User: The target is a DUF2917 domain-containing protein from Roseateles.

Target sequence: MDSTITRTEITALPGSQRQQLELPASAASQLLKLRPGQRLLVQVSQGCLWLTRDGHLDDIFLPRGAQLQLQQAGNYRLGAFGPADAAVITSAL

Starting nanobody, numbered sequentially: QVQLQESGGGLVQPGGSLRLSCAASGTFSSNSLLGWYRQAPGKERELVASIASSGVTAYAESVEGRFTISRDNVKNTLYLQMNSLKPEDTAMYYCRDIYYDSWGQGTQVTVSS

Predicted structure:
Amino acid sequence: MDSTITRTEITALPGSQRQQLELPASAASQLLKLRPGQRLLVQVSQGCLWLTRDGHLDDIFLPRGAQLQLQQAGNYRLGAFGPADAAVITSAL
Amino acid sequence: QVQLQESGGGLVQPGGSLRLSCAASGTFSSNSLLGWYRQAPGKERELVASIASSGVTAYAESVEGRFTISRDNVKNTLYLQMNSLKPEDTAMYYCRDIYYDSWGQGTQVTVSS
Repeated sequence: MDSTITRTEITALPGSQRQQLELPASAASQLLKLRPGQRLLVQVSQGCLWLTRDGHLDDIFLPRGAQLQLQQAGNYRLGAFGPADAAVITSAL
Repeated sequence: QVQLQESGGGLVQPGGSLRLSCAASGTFSSNSLLGWYRQAPGKERELVASIASSGVTAYAESVEGRFTISRDNVKNTLYLQMNSLKPEDTAMYYCRDIYYDSWGQGTQVTVSS
């Protein structure tokens, strides 16, 4: 049975669109769905990012100023790591 | 989903120690990020410490060096060792599985002479 808990789903958009994603330290993780063929640059603008891909990769931690290119389709979860709120900028590649 | 239950809180004198435990009803996800949070009366809930499945940890500045988070994936239990306790550590302490956004019901820690 599907839970009553609702997570904000963010679908990567084609093109060069940039999006800012706020990740409060006490908030639920956010789901980022990457479709096949899509590539996304994730840049950490505040705090420290915790990122994981459902069913595949181990946890990834990125401090402020770091970036990561996502190239494999799947559902990613993003949240703050540690006590500070985090924020990321995502850019379609 | 996972259900979480905290234990180990109580009344302790300043400078004392306590060890909190958080038992899970199921297996923690391999992707789980787990945390201890606390909330004092009239204040917002704050992260105290977090630990990833890889063992990487983070701590609030106010507790770093005094508190240690750890996890036992065989027993599906999260721990918080609290040393050198201060009156300002008085709060209800909650464990959380951040991946599932699941919270325990809390255990009270009171640091008072």

Expert: All structures and binding outcomes here come from computation, and none has been measured.

User: Round one changes the binder's CDR1: N to Y at position 31 and L to F at position 33. N31 hydrogen-bonds to target T52, and L33 packs against target W50 and F81. What happens?

Expert: Predicted binding is far weaker, and no reliable pose emerges. The larger rings may crowd the target's strands, though either edit could be responsible.

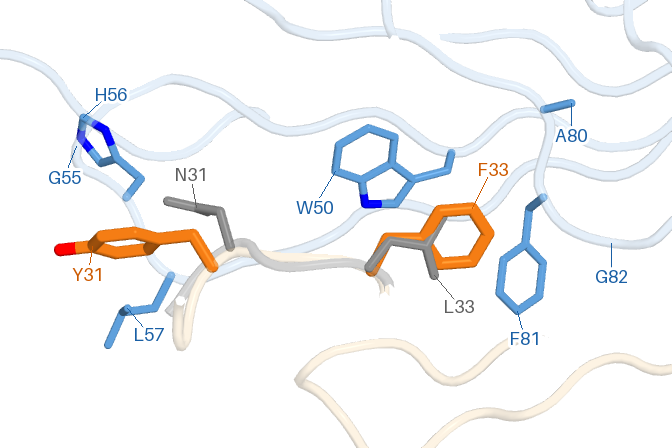
Edits at binder positions 31 and 33 near target W50, H56 and F81, with old side chains gray, new ones orange and target residues blue. Throughout, dashed lines are the polar contacts of just the one model drawn; the description keeps to bonds found in a majority of the models.

User: What about S to F at position 50 in CDR2, with I to L at position 98 in CDR3? S50 grazes target F81 and G82, and I98 grazes target R7 and S29.

Expert: The calculation strongly disfavors the pair and cannot place the binder with confidence. Phenylalanine may need more room than serine leaves. The starting design remains the incumbent.

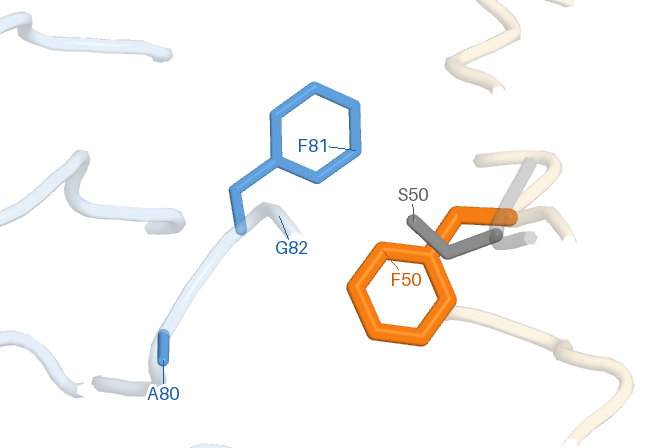
S to F at position 50, with target A80, F81 and G82.

User: And the same lightly engaged residue alone, I to K at position 98?

Expert: It is predicted to be harmless, but no better, so it is not kept. K98 hydrogen-bonds to target R7, S29 and the backbone of A25 and A80, and packs on W50. Binder Y37 loses its bond to A25 and binder Y99 its packing on W50, so gains and losses may cancel.

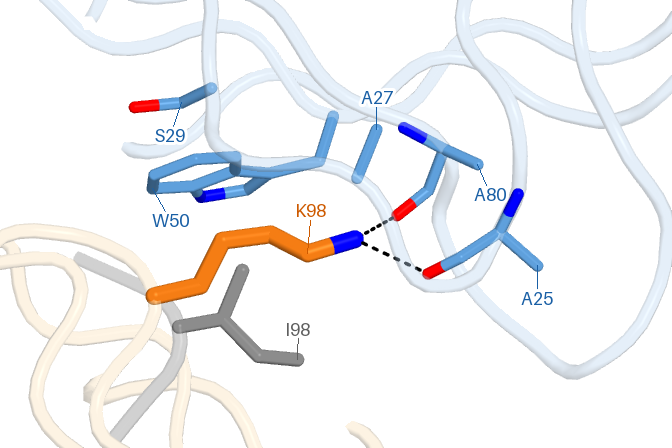
I to K at position 98, with target A25, S29, W50 and A80.

User: Binder V56 in CDR2 rests on target F61 and F81. How does V to T at position 56 fare?

Expert: Predicted binding is about the same, and valine stays. Threonine covers the same two rings, probably because it has a similar branched shape.

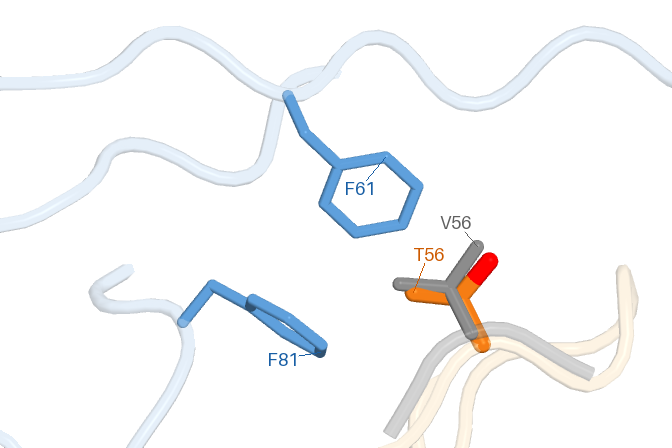
V to T at position 56, with target F61 and F81.

User: Suppose I to K at position 98 comes with Y to T at position 100. Both old CDR3 residues brush target R7, and I98 also brushes S29.

Expert: The modelled interaction gets stronger, and this becomes the incumbent. K98 bonds to the target backbone at A25 and A80, bonds to S29 through its own backbone, and packs on S29 and W50. Since lysine alone changes little, the edit at 100 appears to matter, at least alongside it. T100 makes no steady contact here, so the contacts leave the gain unexplained.

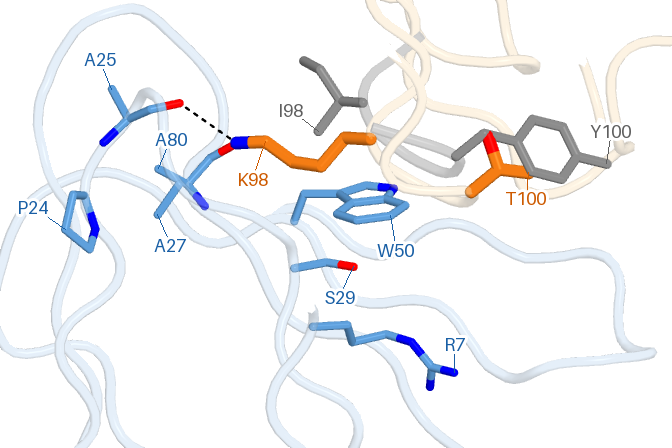
Edits at binder positions 98 and 100, with target R7, A25, S29, W50 and A80.

User: Next is L to Y at position 33, where leucine lies against target W50 and F81.

Expert: This edit is predicted to be helpful and joins the incumbent. Y33 keeps both packing partners and hydrogen-bonds to the backbone of target G82, while binder N31 gains a bond to the backbone of target G55. The ring likely suits its aromatic neighbors, with the hydroxyl anchoring it at their edge.

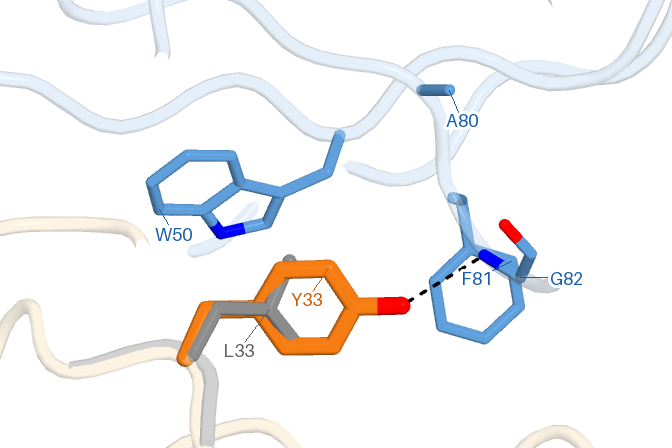
L to Y at position 33, with target W50, F81 and G82.

User: How about S to F at position 30 in CDR1, plus D to N at position 101 in CDR3? S30 skims target H56 and L57, and D101 packs on target A28.

Expert: The pair underperforms badly in silico and is dropped. F30 packs on target G55, and N101 still meets A28. These contacts do not explain the decline, although added bulk or lost charge could contribute.

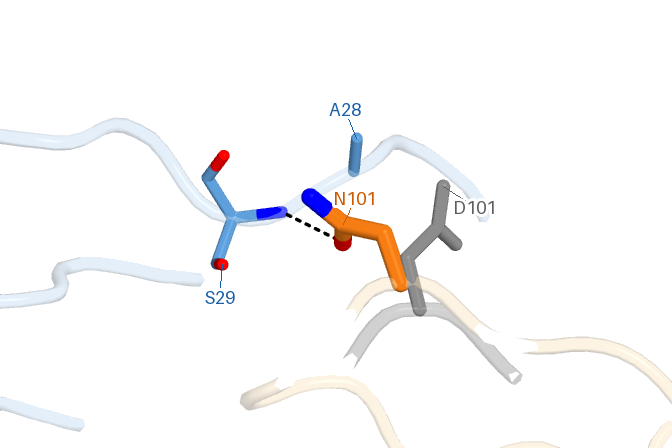
D to N at position 101, with target A28 and S29.

User: Take Y to F at position 33 and Y to G at position 99. Y33 holds target W50, F81 and G82. Y99, in CDR3, packs on target W50, T52, D54 and R77, and hydrogen-bonds to D54 and, through its backbone, R7.

Expert: Predicted binding is much weaker, with no dependable pose. One edit removes a hydroxyl and the other a whole side chain, plausibly loosening two anchors at once.

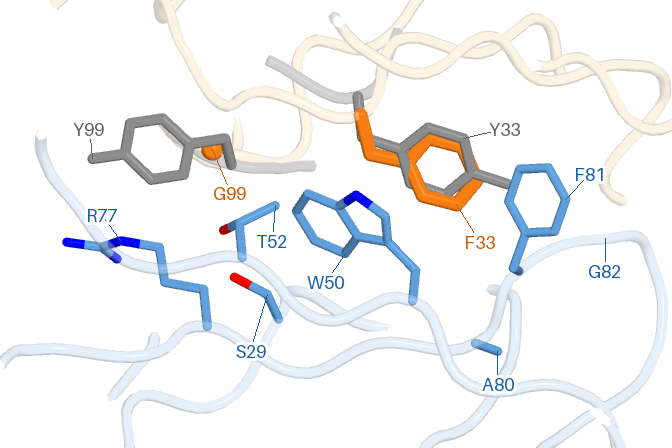
Edits at binder positions 33 and 99, with target W50, T52, R77 and F81.

User: What if only that CDR3 tyrosine changes, Y to M at position 99?

Expert: That is predicted to be very harmful. M99 retains only the packing on target R77, and binder N31, Y37 and K98 each lose a contact too. A flexible chain apparently cannot replace the broad ring and its hydroxyl, so Y99 stays.

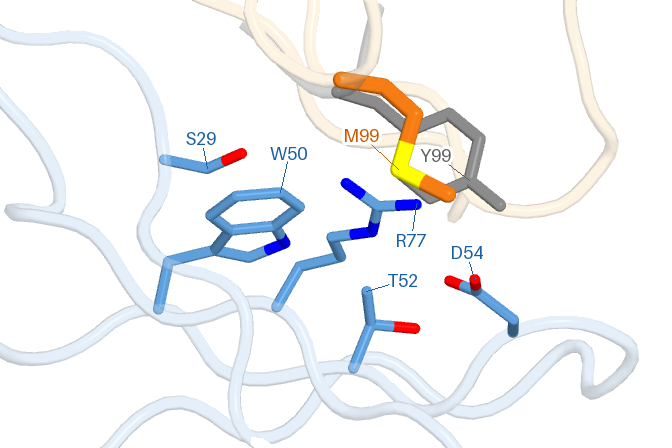
Y to M at position 99, with target W50, T52, D54 and R77.

User: Consider Y to G at position 33 with K to R at position 98. Y33 covers target W50 and F81, while K98 reaches target A25, S29, W50 and A80.

Expert: The modelled interaction gets far weaker, and the binder's placement is uncertain. Glycine gives up the ring's packing, and arginine's wider tip may not fit where lysine's does. Their effects cannot be separated.

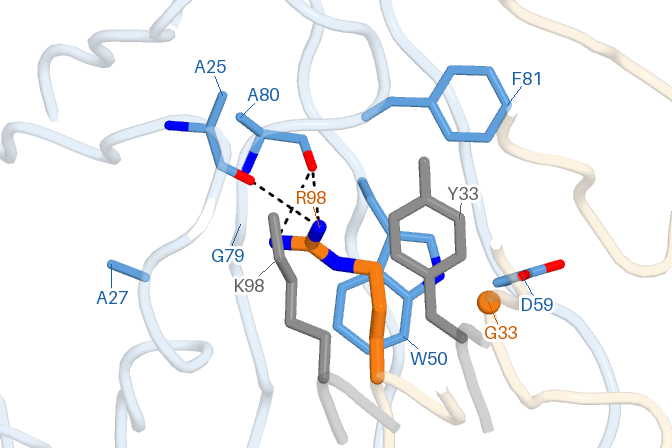
Edits at binder positions 33 and 98, with target A25, W50, A80 and F81.

User: What of Y to W at position 59 in CDR2, and D to E at position 101? Y59 hardly reaches target P83, and D101 sits against target A28.

Expert: The pair is heavily disfavored by the calculation. W59 remains peripheral, while E101 forms a salt bridge with target R7, bonds to S29 and packs on I5, R7 and A28. Binder Y99 gains a bond to target R77, but binder N31 loses contacts at target T52 and G55, and binder K98 its bond to S29. The new contacts may come at the cost of the established fit.

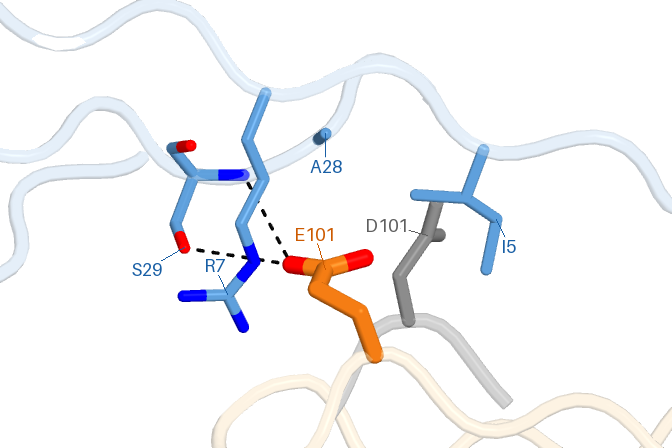
D to E at position 101, with target I5, R7, A28 and S29.

User: Now N to T at position 31, with S to V at position 54 in CDR2. N31 bonds to target T52 and the backbone of R53, G55 and H56. S54 only grazes target D59 and F61.

Expert: This variant falls far below the incumbent in silico and lacks a trustworthy pose. Threonine probably cannot reproduce the amide's hydrogen bonds, though valine may share the blame.

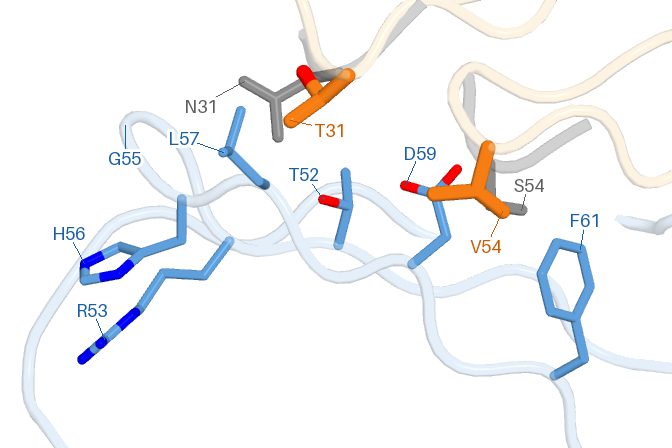
Edits at binder positions 31 and 54, with target T52, G55, H56 and D59.

User: And Y to W at position 33 with Y to V at position 99? Both tyrosines touch target W50.

Expert: Predicted binding is far weaker, and no convincing complex forms. Valine is likely too short to span Y99's site, and tryptophan may be too wide for Y33's.

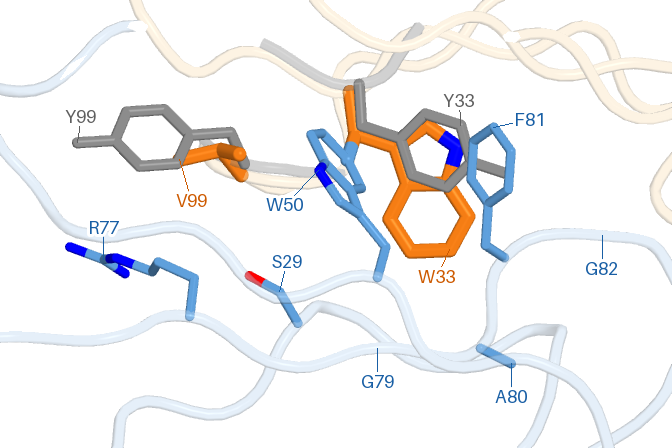
Edits at binder positions 33 and 99, with target W50, R77 and F81.

User: What about Y to N at position 33, off target W50, F81 and G82, with T to S at position 57? That CDR2 threonine scarcely meets target F81.

Expert: The combination is predicted to be very harmful, leaving the pose unresolved. Asparagine can hydrogen-bond but offers little surface to aromatic partners, making it the likelier, though unproven, cause.

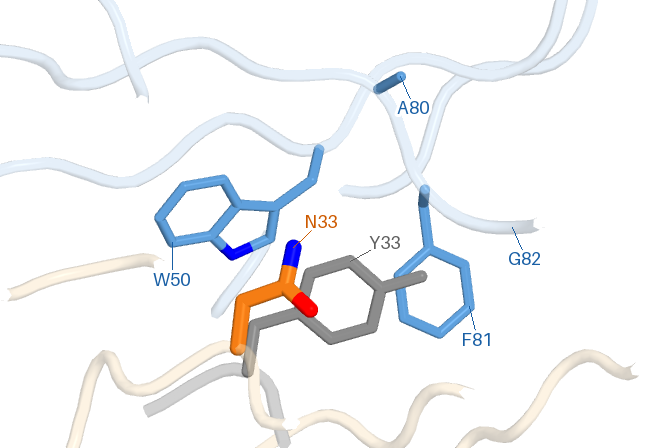
Y to N at position 33, with target W50, F81 and G82.

User: How does Y to F at position 33 do with Y to V at position 99? The old residues bond to target G82 and D54, respectively.

Expert: The calculation strongly disfavors it and again finds no reliable pose. Both hydroxyls and one ring are gone. Losing Y99 could suffice, so this says little about phenylalanine itself.

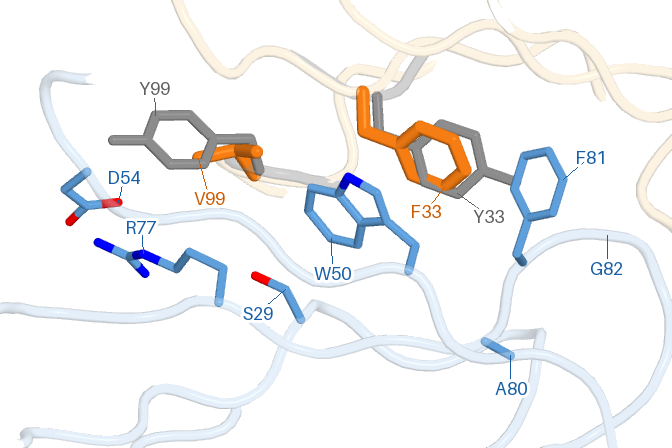
Edits at binder positions 33 and 99, with target W50, D54, F81 and G82.

User: And S to V at position 30 with S to L at position 54? S30 lightly touches target H56 and L57, and S54 target D59 and F61.

Expert: The pair outperforms the incumbent in silico and replaces it. V30 packs on target G55 and L57, and L54 also meets L57. Binder N31 adds packing on target D54, while binder S53 loses its bond to target D59. Enclosing the target's leucine with nonpolar side chains probably helps, though neither edit can be credited alone.

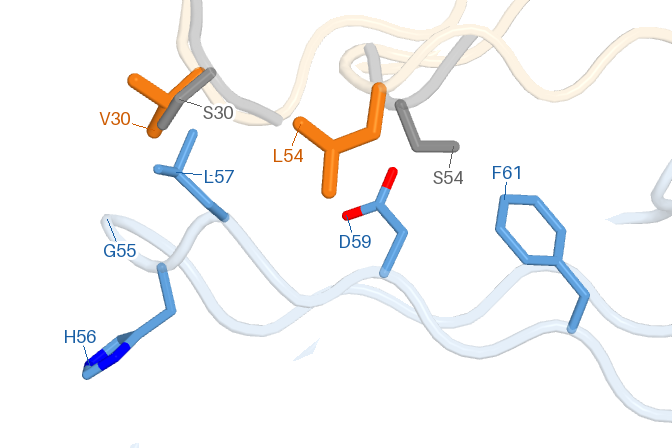
Edits at binder positions 30 and 54, with target G55, L57 and D59.

User: Which design is best overall, and what does this target want?

Expert: The best carries V30, Y33, L54, K98 and T100, with a confidently modelled interface and far stronger predicted binding than the start.

Its sequence: QVQLQESGGGLVQPGGSLRLSCAASGTFSVNSYLGWYRQAPGKERELVASIASLGVTAYAESVEGRFTISRDNVKNTLYLQMNSLKPEDTAMYYCRDKYTDSWGQGTQVTVSS

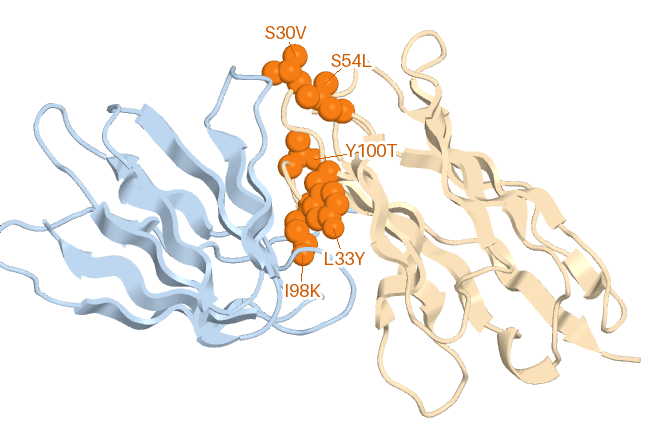
The whole final complex, with the target pale blue, the binder pale orange and changed side chains as orange spheres.

The predictions favor tyrosines at binder positions 33 and 99, packing around target W50 and hydrogen-bonding to target G82 and D54. They favor an amide at 31 for the target's T52 to H56 stretch, and lysine at 98, paired with threonine at 100, to reach the target backbone. Medium nonpolar side chains at 30 and 54 suit target L57, while valine or threonine at 56 covers target F61 and F81. Binder R96 and D101 remain against the target's S26 to A28 loop.

The clearest thing to avoid is replacing Y99. Changes to N31, Y33 or D101, and phenylalanine at 30 or 50, are also disfavored, though only as parts of pairs. Extra contacts that displace established ones are no assurance of stronger predicted binding.